Swapping side chains on a minibinder for bacterial dihydrofolate reductase

Target, bacterial dihydrofolate reductase: MKKITLVVAMSDNGMIGQDNRLLWHLPNDLKHFKALTINKPVIMGRKTYESIGKPLPNRQNIILTKARYLQVPGCEVVHSVNEALDVSQEAPEVMVIGGGEIYRLFMPLITTMHITYVHTQISGDVSFPEFDKSKWQEVVRENYQKDEKHLYNYSFVTYTRR
Starting design, a 78-residue minibinder: GLNEKEKFVLYFLANSFFLNVVEYGLEDLPDEEIRKEIKKFIKEYLEEFSYYKPYVKDIKLYEELVFELYKVMLHFYR

Backbone model:
């Protein structure tokens, strides 16, 4: 059975983006993201790919978009959830890495979420979809204090679907 | 000075470049090699995402500013 896992960083008020702007610089979250996703397929939308700028190495990069004729060297471009799962059918786990519309499309299929909470309140225009926490079990929580290299307190949290 | 949109594009390029350095394992390259990578990244990025081209009027200025921001981000990453 294929495992579909979601990875996201968000503020306490659920913001994941603002005007295509990176909302924070968290070095340990960059390391965390790489560790979670390396050697696995990653599924993203066009705007998320735009913010990365190049294919992520050592991962099958899958871009889900309505743009029918888009070609991106080093990536597979698909046009539906089922197509994204078809091109990654050899992998036992696939990672959904954003943005907001992609998270929403995959949410019914997700069984594990890795959420980085950045403990701040921010204004933004892209939010993570609301989810019913009673249907999810928190199985990992690692809390970190801000320091000379991290401007915010943050937590790495893992949920599994009940 | 850069206007607000030009600053946005600058920081966007710098963050995207830094992510690529980390993801491709390039953080130990000497400064001269990083400058070459920045030049290549900006050129290829603007060719692929040409919407941002009008905001990068002085490409050499952007190369220098991305390098300075990279050095700051690298310091905090390590």
């Amino acid at each position: 059975m294929k495992k579909i896992t979601l990875v996201v960083a968000m503020s306490d008020n659920g913001m994941i983006g603002q005007d295509n702007r990176l909302l924070w610089h968290l070095p340990n979250d960059l390391k965390h993201f790489k560790a979670l996703t390396i050697n696995k397929p990653v599924i993203m939308g066009r705007k998320t790919y735009e913010s990365i700028g190049k294919p992520l190495p050592n991962r099958q990069n899958i871009i889900l978009t309505k743009a029918r004729y888009l070609q991106v060297p080093g990536c597979e471009v698909v046009h539906s959830v089922n197509e994204a799962l078809d091109v990654s059918q050899e992998a036992p786990e696939v990672m959904v890495i954003g943005g907001g519309e992609i998270y929403r499309l995959f949410m019914p299929l997700i069984t594990t979420m890795h959420i980085t909470y950045v403990h701040t309140q921010i204004s933004g225009d892209v939010s993570f979809p609301e989810f019913d926490k009673s249907k999810w079990q928190e199985v990992v929580r690692e809390n970190y204090q801000k320091d000379e290299k991290h401007l915010y307190n943050y937590s790495f949290v893992t949920y599994t679907r009940r | 000075g850069l206007n607000e949109k030009e600053k946005f594009v600058l920081y966007f390029l710098a963050n995207s470049f830094f992510l690529n350095v980390v993801e491709y394992g390039l953080e130990d390259l000497p400064d001269e090699e990083i400058r070459k990578e920045i030049k290549k990244f900006i050129k290829e990025y603007l060719e692929e995402f040409s919407y941002y081209k009008p905001y990068v009027k002085d490409i050499k200025l952007y190369e220098e500013l991305v390098f300075e921001l990279y050095k700051v981000m690298l310091h905090f990453y390590r």

What does the binder face? The site joins helical target residues (Leu22, Pro27, Leu30, Lys31, Phe33, Lys34, Tyr49 to Ile52) with loop residues (among them His25, Gly53 to Pro57, Arg59, Glu148 and Lys149). It is largely nonpolar, ringed by positive charges, with acidic Glu50 and Glu148 at separate spots. The binder's helix 1 supplies most of the contacts, and helices 2, 3 and 4 add the rest. The enzyme makes tetrahydrofolate, which cells need to build DNA.

Every structure and outcome here is computed, not measured, so experiments could disagree. Each candidate is compared with the current lead, which at first is the starting design.

1. What happens when helix 1 takes two swaps, F8Y and E23Q? In the lead, Phe8 packs against the target's Arg21, while Glu23 lies along Lys34, Leu56 and Pro57 and forms a salt bridge with Arg59. Prediction: the modelled interface deteriorates, and the lead stays. Tyr8 still meets Arg21. Gln23 keeps Leu56 and Pro57 and hydrogen-bonds to Arg59, but loses Lys34, and the binder's Phe12 loses Glu50. Gln is neutral yet still polar, which may suit this mixed surface poorly, though the two swaps cannot be separated.

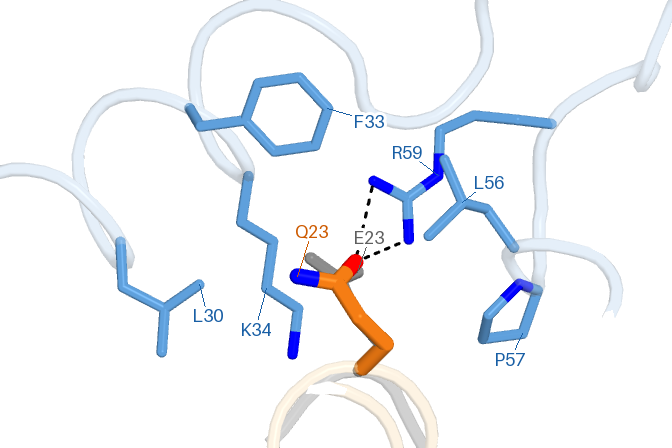
Close-up of E23Q, with the old side chain gray, the new one orange, and the target's Leu30, Phe33, Lys34, Leu56, Pro57 and Arg59 blue. In every panel, a dashed line is a polar contact in that particular model; the text goes by what most predictions agree on, which may be fewer bonds.

2. Can a larger nonpolar residue replace a small polar one in S16L? Ser16, on helix 1, hydrogen-bonds to the backbone of the target's Ser51. Prediction: the modelled interface deteriorates sharply, so Ser16 remains. The model cannot place Leu16 reliably, so there are no new contacts to read. Leu is much bulkier than Ser, and crowding is a plausible cause.

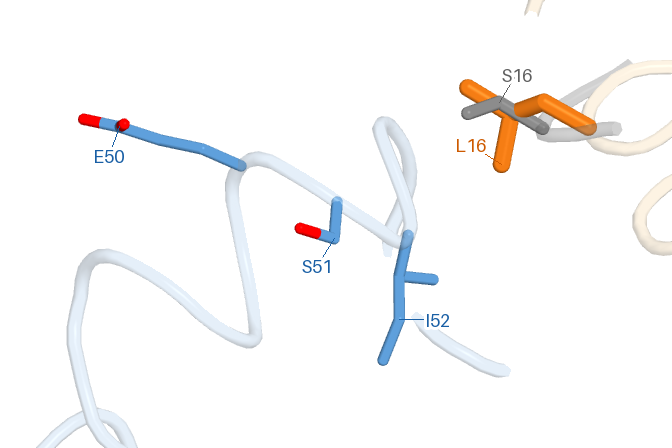
Close-up of S16L beside the target's Glu50, Ser51 and Ile52.

3. What if E23D shortens an acidic side chain while Y77K changes helix 4? Glu23 has the contacts described above, including its salt bridge with Arg59; Tyr77 packs against the target's Pro27 and Lys31. Prediction: a large deterioration of the modelled interface, and neither swap is kept. Neither new residue has a dependable position. Lys77 would bring positive charge close to Lys31, a possible source of repulsion, but Asp23 could be equally to blame.

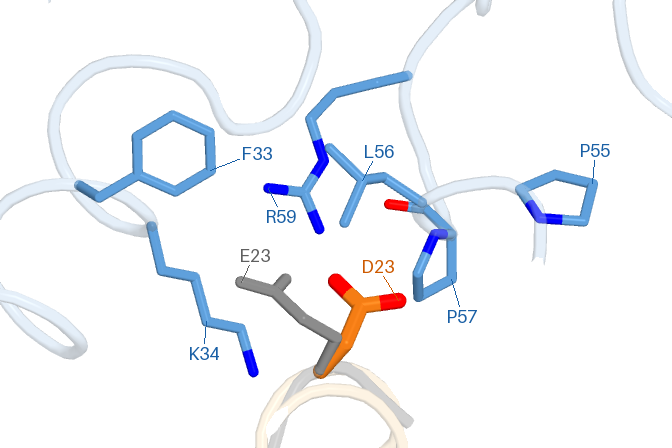
Close-up of E23D, laid onto the earlier design's pose, near the target's Phe33, Lys34, Pro55, Leu56, Pro57 and Arg59.

4. Does an aromatic ring suit position 23, as in E23Y? The swap gives up Glu23's salt bridge with Arg59 and its packing on Lys34, Leu56 and Pro57. Prediction: the modelled interface becomes far worse, and Glu23 stays. Tyr23 does reach Phe33, Ile52, Leu56 and Pro57, but the binder's Asn15 loses Leu22 and its Leu19 loses Ile52. The bulky ring may be displacing its neighbours.

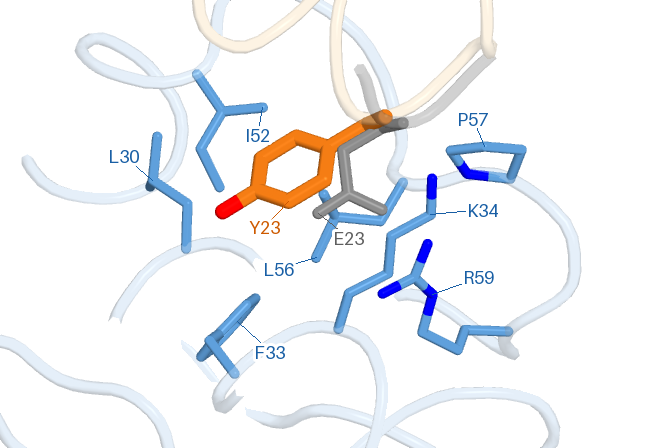
Close-up of E23Y with the target's Leu30, Phe33, Lys34, Ile52, Leu56, Pro57 and Arg59.

5. What does S16A do, trimming Ser16 to a methyl group? The old side chain's hydrogen bond to the backbone of Ser51 is at stake. Prediction: the modelled interface improves, and S16A joins the current lead. Ala16 makes only slight contact with Ser51 and Ile52, so the contacts do not account for the gain. Perhaps a small nonpolar group simply suits this tight spot better than a polar one.

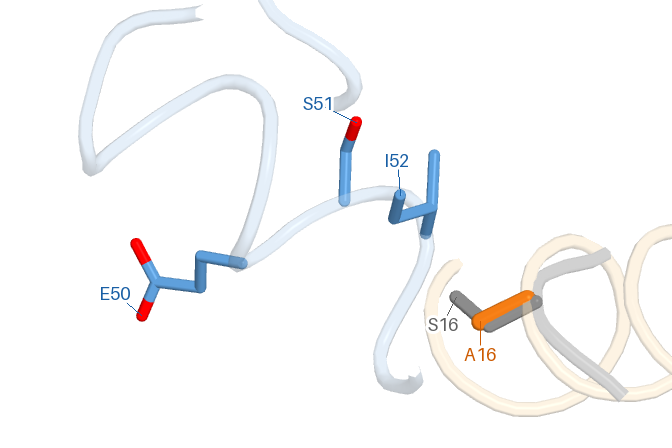
Close-up of S16A near the target's Glu50, Ser51 and Ile52.

6. How does the lead respond to E23G together with M73Q? Glu23 still has its salt bridge and packing; on helix 4, Met73 packs against His25 and hydrogen-bonds to it through its own backbone. Prediction: the modelled interface deteriorates severely, and both swaps are dropped. Neither replacement is placed with confidence. Gly has no side chain to cover the surface at position 23, which may contribute, but M73Q could matter too.

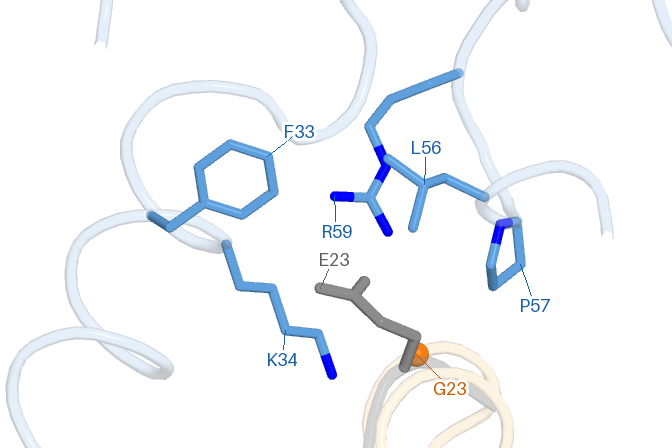
Close-up of E23G with the target's Phe33, Lys34, Leu56, Pro57 and Arg59.

7. Is the shape of a nonpolar side chain important in L19I? Leu19, on helix 1, packs against the target's Ile52. Prediction: the modelled interface is essentially unchanged, so the lead keeps Leu19. Ile19 packs on Ile52 as well, which fits a swap between two nonpolar residues of equal size.

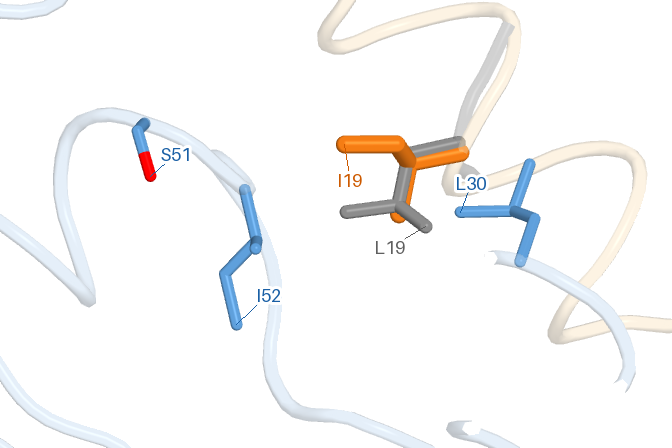
Close-up of L19I beside the target's Leu30, Ser51 and Ile52.

8. What follows from E48R on helix 2 and F76I on helix 4? Glu48 only grazes Tyr49, Gly53 and Val72, while Phe76 packs against Glu148 and Lys149. Prediction: the modelled interface gets worse, and neither swap is carried forward. Arg48 gains packing and a hydrogen bond with Tyr49, plus another to the backbone of Gly53. Ile76 touches Pro27 and Lys149 but leaves Glu148. Loss of the aromatic ring may outweigh the new contacts, although the pair hides each swap's share.

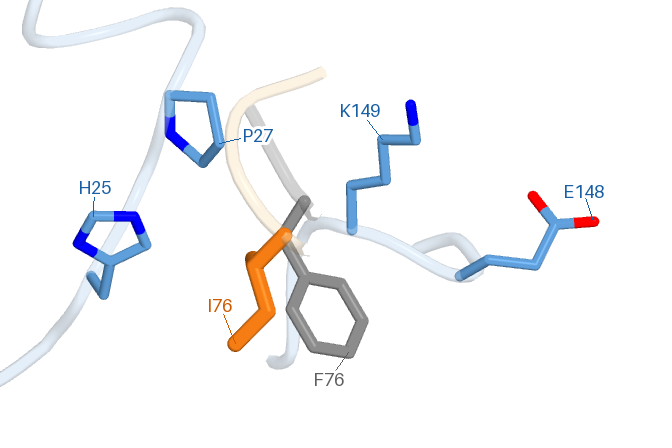
Close-up of F76I with the target's His25, Pro27, Glu148 and Lys149.

9. Can E23M make up for losing a charge? Glu23's salt bridge with Arg59 disappears, and its packing on Lys34, Leu56 and Pro57 is put to the test. Prediction: the modelled interface improves, and E23M joins S16A in the current lead. Met23 packs on Leu30, Phe33, Lys34, Leu56 and Pro57, and the binder's Tyr24 gains Lys54. A long, flexible, nonpolar chain probably matches this greasy patch better than a charged one.

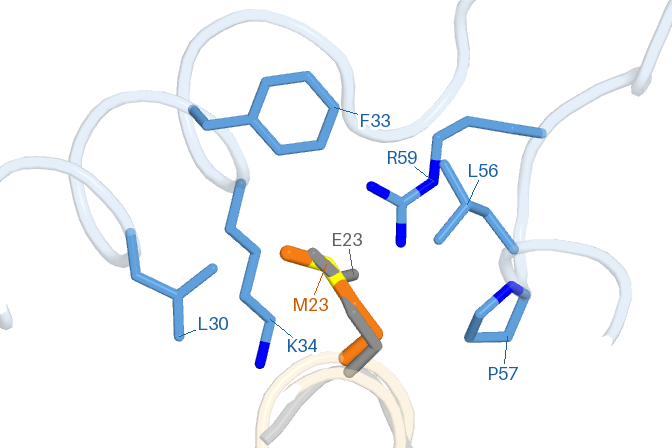
Close-up of E23M with the target's Leu30, Phe33, Lys34, Leu56, Pro57 and Arg59.

10. Does adding a hydroxyl to a ring matter in F76Y? Phe76 packs against Lys149 in the current lead. Prediction: there is little change in the modelled interface, and Phe76 stays. Tyr76 rests on both Glu148 and Lys149. Keeping the aromatic ring may be why the swap is tolerated.

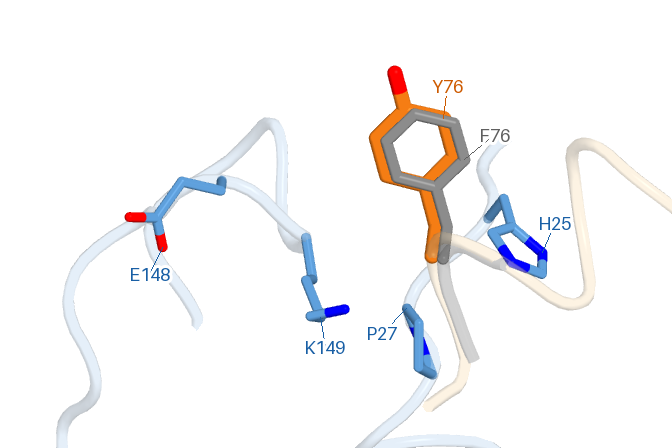
Close-up of F76Y near the target's His25, Pro27, Glu148 and Lys149.

11. What if M23Y puts a ring at position 23 while Y11M removes one elsewhere on helix 1? Met23 packs on Leu30, Phe33, Lys34, Leu56 and Pro57; Tyr11 has no steady target contact. Prediction: the modelled interface deteriorates greatly, and the lead holds. Tyr23 loses Leu30 and Lys34, Met11 finds no steady contact, and Tyr77's backbone loses its hydrogen bond to Lys31. The rigid ring may fit less well than flexible Met, though Y11M may share the blame.

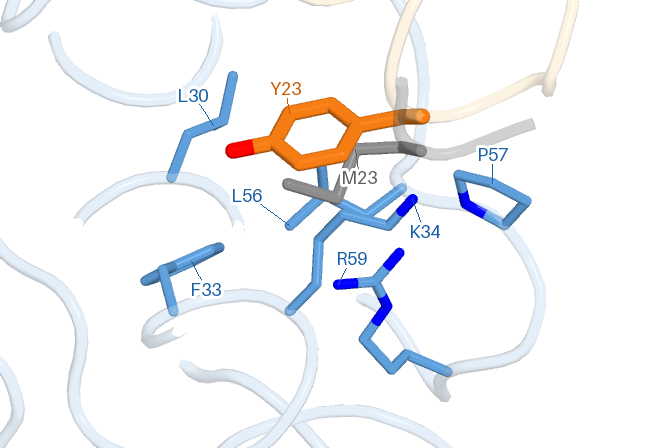
Close-up of M23Y with the target's Leu30, Phe33, Lys34, Leu56, Pro57 and Arg59.

12. How do two trimmed side chains, A16G and F76L, fare together? Ala16 lightly touches Ser51 and Ile52, and Phe76 packs against Lys149. Prediction: the modelled interface worsens, so both swaps are left behind. The listed contacts are the same as before and do not explain the result. Gly's extra flexibility within a helix is one possible cause, and the lost ring at position 76 is another.

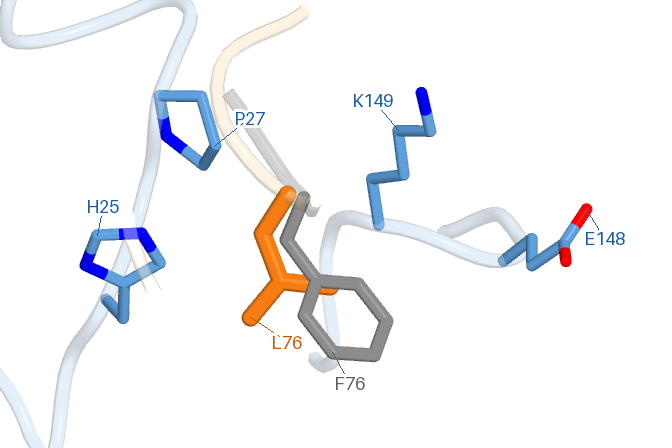
Close-up of F76L beside the target's His25, Pro27, Glu148 and Lys149.

13. Could a negative charge near Lys54 replace an aromatic ring, as in Y24D? Tyr24, on helix 1, packs on Lys54 and Pro57 and hydrogen-bonds to the backbone of Pro55. Prediction: the modelled interface is much worse, and Tyr24 stays. Asp24 forms a salt bridge with Lys54 and still touches Pro57, but the hydrogen bond to Pro55 is gone. The new charge apparently does not repay the loss of the large ring.

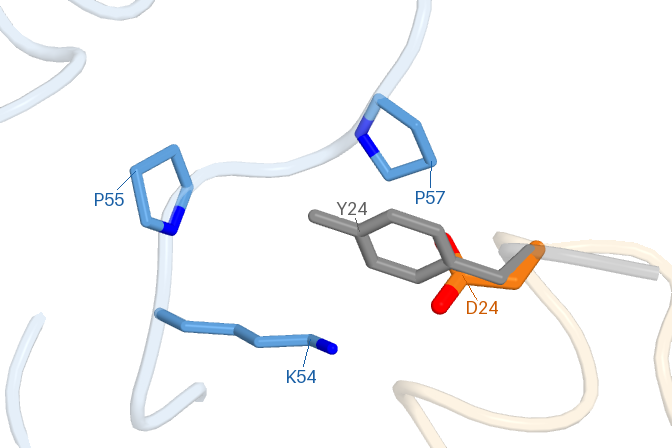
Close-up of Y24D with the target's Lys54, Pro55 and Pro57.

14. With Ala16 now in the lead, what does A16L do? The small side chain has only light contact with Ser51 and Ile52. Prediction: the modelled interface suffers a large deterioration, and Ala16 remains. Leu16 packs on Ile52 and Gly53, yet the binder's Phe12 loses Glu50, Phe41 loses Lys54, and Tyr52 loses its hydrogen bond to Glu50. The added bulk may push the surrounding contacts apart.

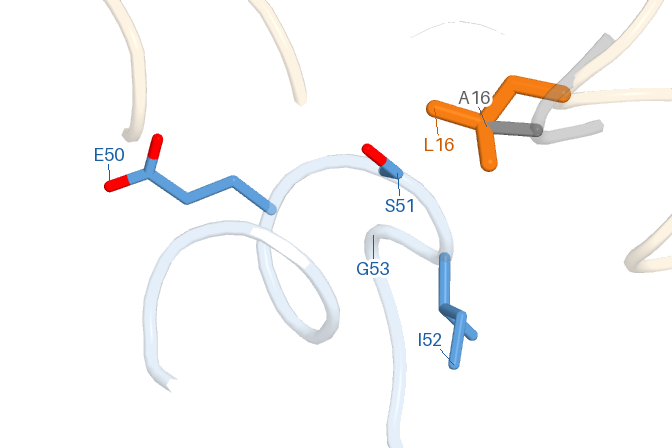
Close-up of A16L with the target's Glu50, Ser51, Ile52 and Gly53.

15. What does F12R change, trading a ring for a positive charge? Phe12, on helix 1, packs against Asn20, Glu50 and Ser51. Prediction: the modelled interface improves, and F12R is added to the current lead. Arg12 is seen packing only on Ser51, so the contact count offers no explanation. A positive charge in the neighbourhood of acidic Glu50 may be favourable.

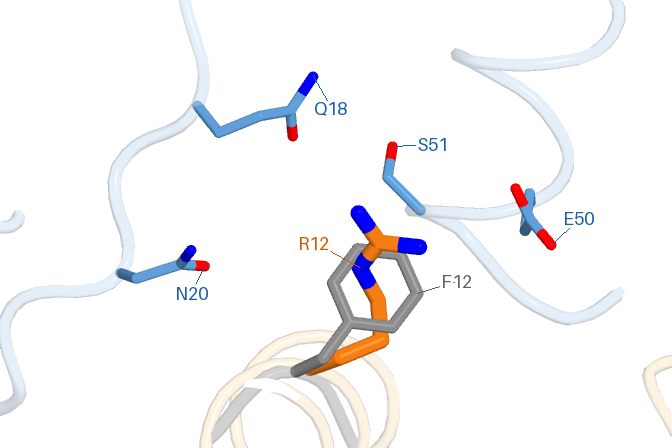
Close-up of F12R with the target's Gln18, Asn20, Glu50 and Ser51.

16. What do G25D, in the loop after helix 1, and E48Q, on helix 2, do together? Gly25 has no steady target contact, while Glu48 packs on and hydrogen-bonds to Tyr49. Prediction: the modelled interface improves, and both swaps enter the lead. Asp25 forms a salt bridge with Lys34. Gln48 keeps its Tyr49 contacts and adds a hydrogen bond to the backbone of Gly53. Opposite charges at Lys34 may help, but the pair does not show which swap matters more.

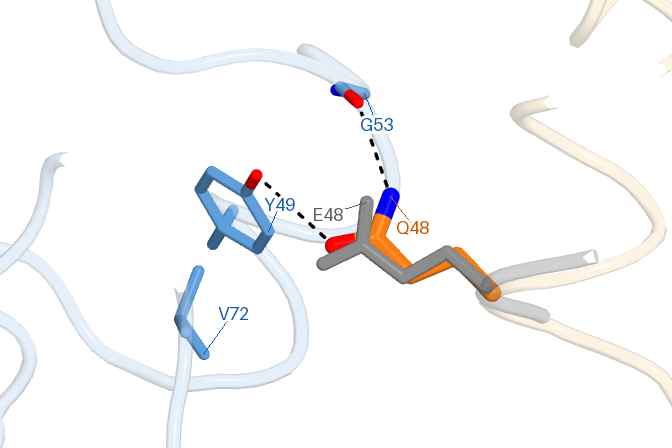
Close-up of E48Q with the target's Tyr49, Gly53 and Val72.

This last lead is the best design overall. It carries F12R, S16A, E23M, G25D and E48Q, and its modelled interface is far better than the starting design's. In the final model, Arg12 also forms a salt bridge with Glu50.

Final design: GLNEKEKFVLYRLANAFFLNVVMYDLEDLPDEEIRKEIKKFIKEYLEQFSYYKPYVKDIKLYEELVFELYKVMLHFYR

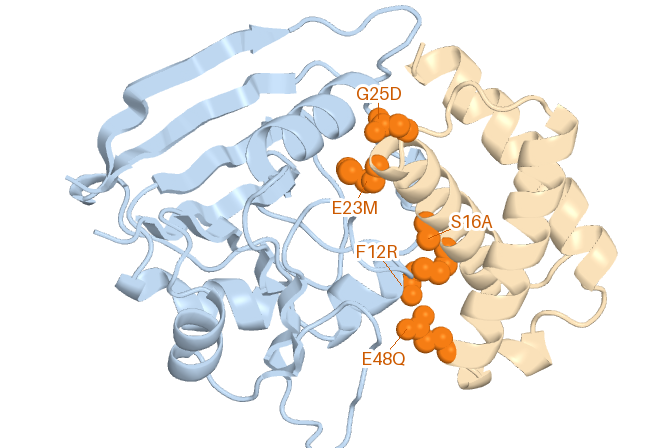
The whole final complex, with the target pale blue, the binder pale orange, and the side chains that differ from the start shown as orange spheres.

What does this target want from a binder? The predictions favor a helix 1 that carries much of the interface. Position 23 wants a long, flexible, nonpolar side chain such as Met against Leu30, Phe33, Leu56 and Pro57; Tyr is best avoided, and Gln, Asp and Gly appeared only in pairs that did worse. Position 16 wants small Ala, not bulky Leu, while Gly remains uncertain. Position 24 favors Tyr over Asp, position 12 favors Arg near Glu50, and position 19 accepts Leu or Ile. On helix 4, position 76 takes Phe or Tyr equally well; Ile and Leu did worse, but only alongside other swaps. Asp25 facing Lys34 and Gln48 facing Tyr49 and Gly53 are favored as a pair, with their separate shares unknown. The broader lesson is that added contacts or charges do not guarantee a better prediction: fit and the neighbouring contacts matter as well.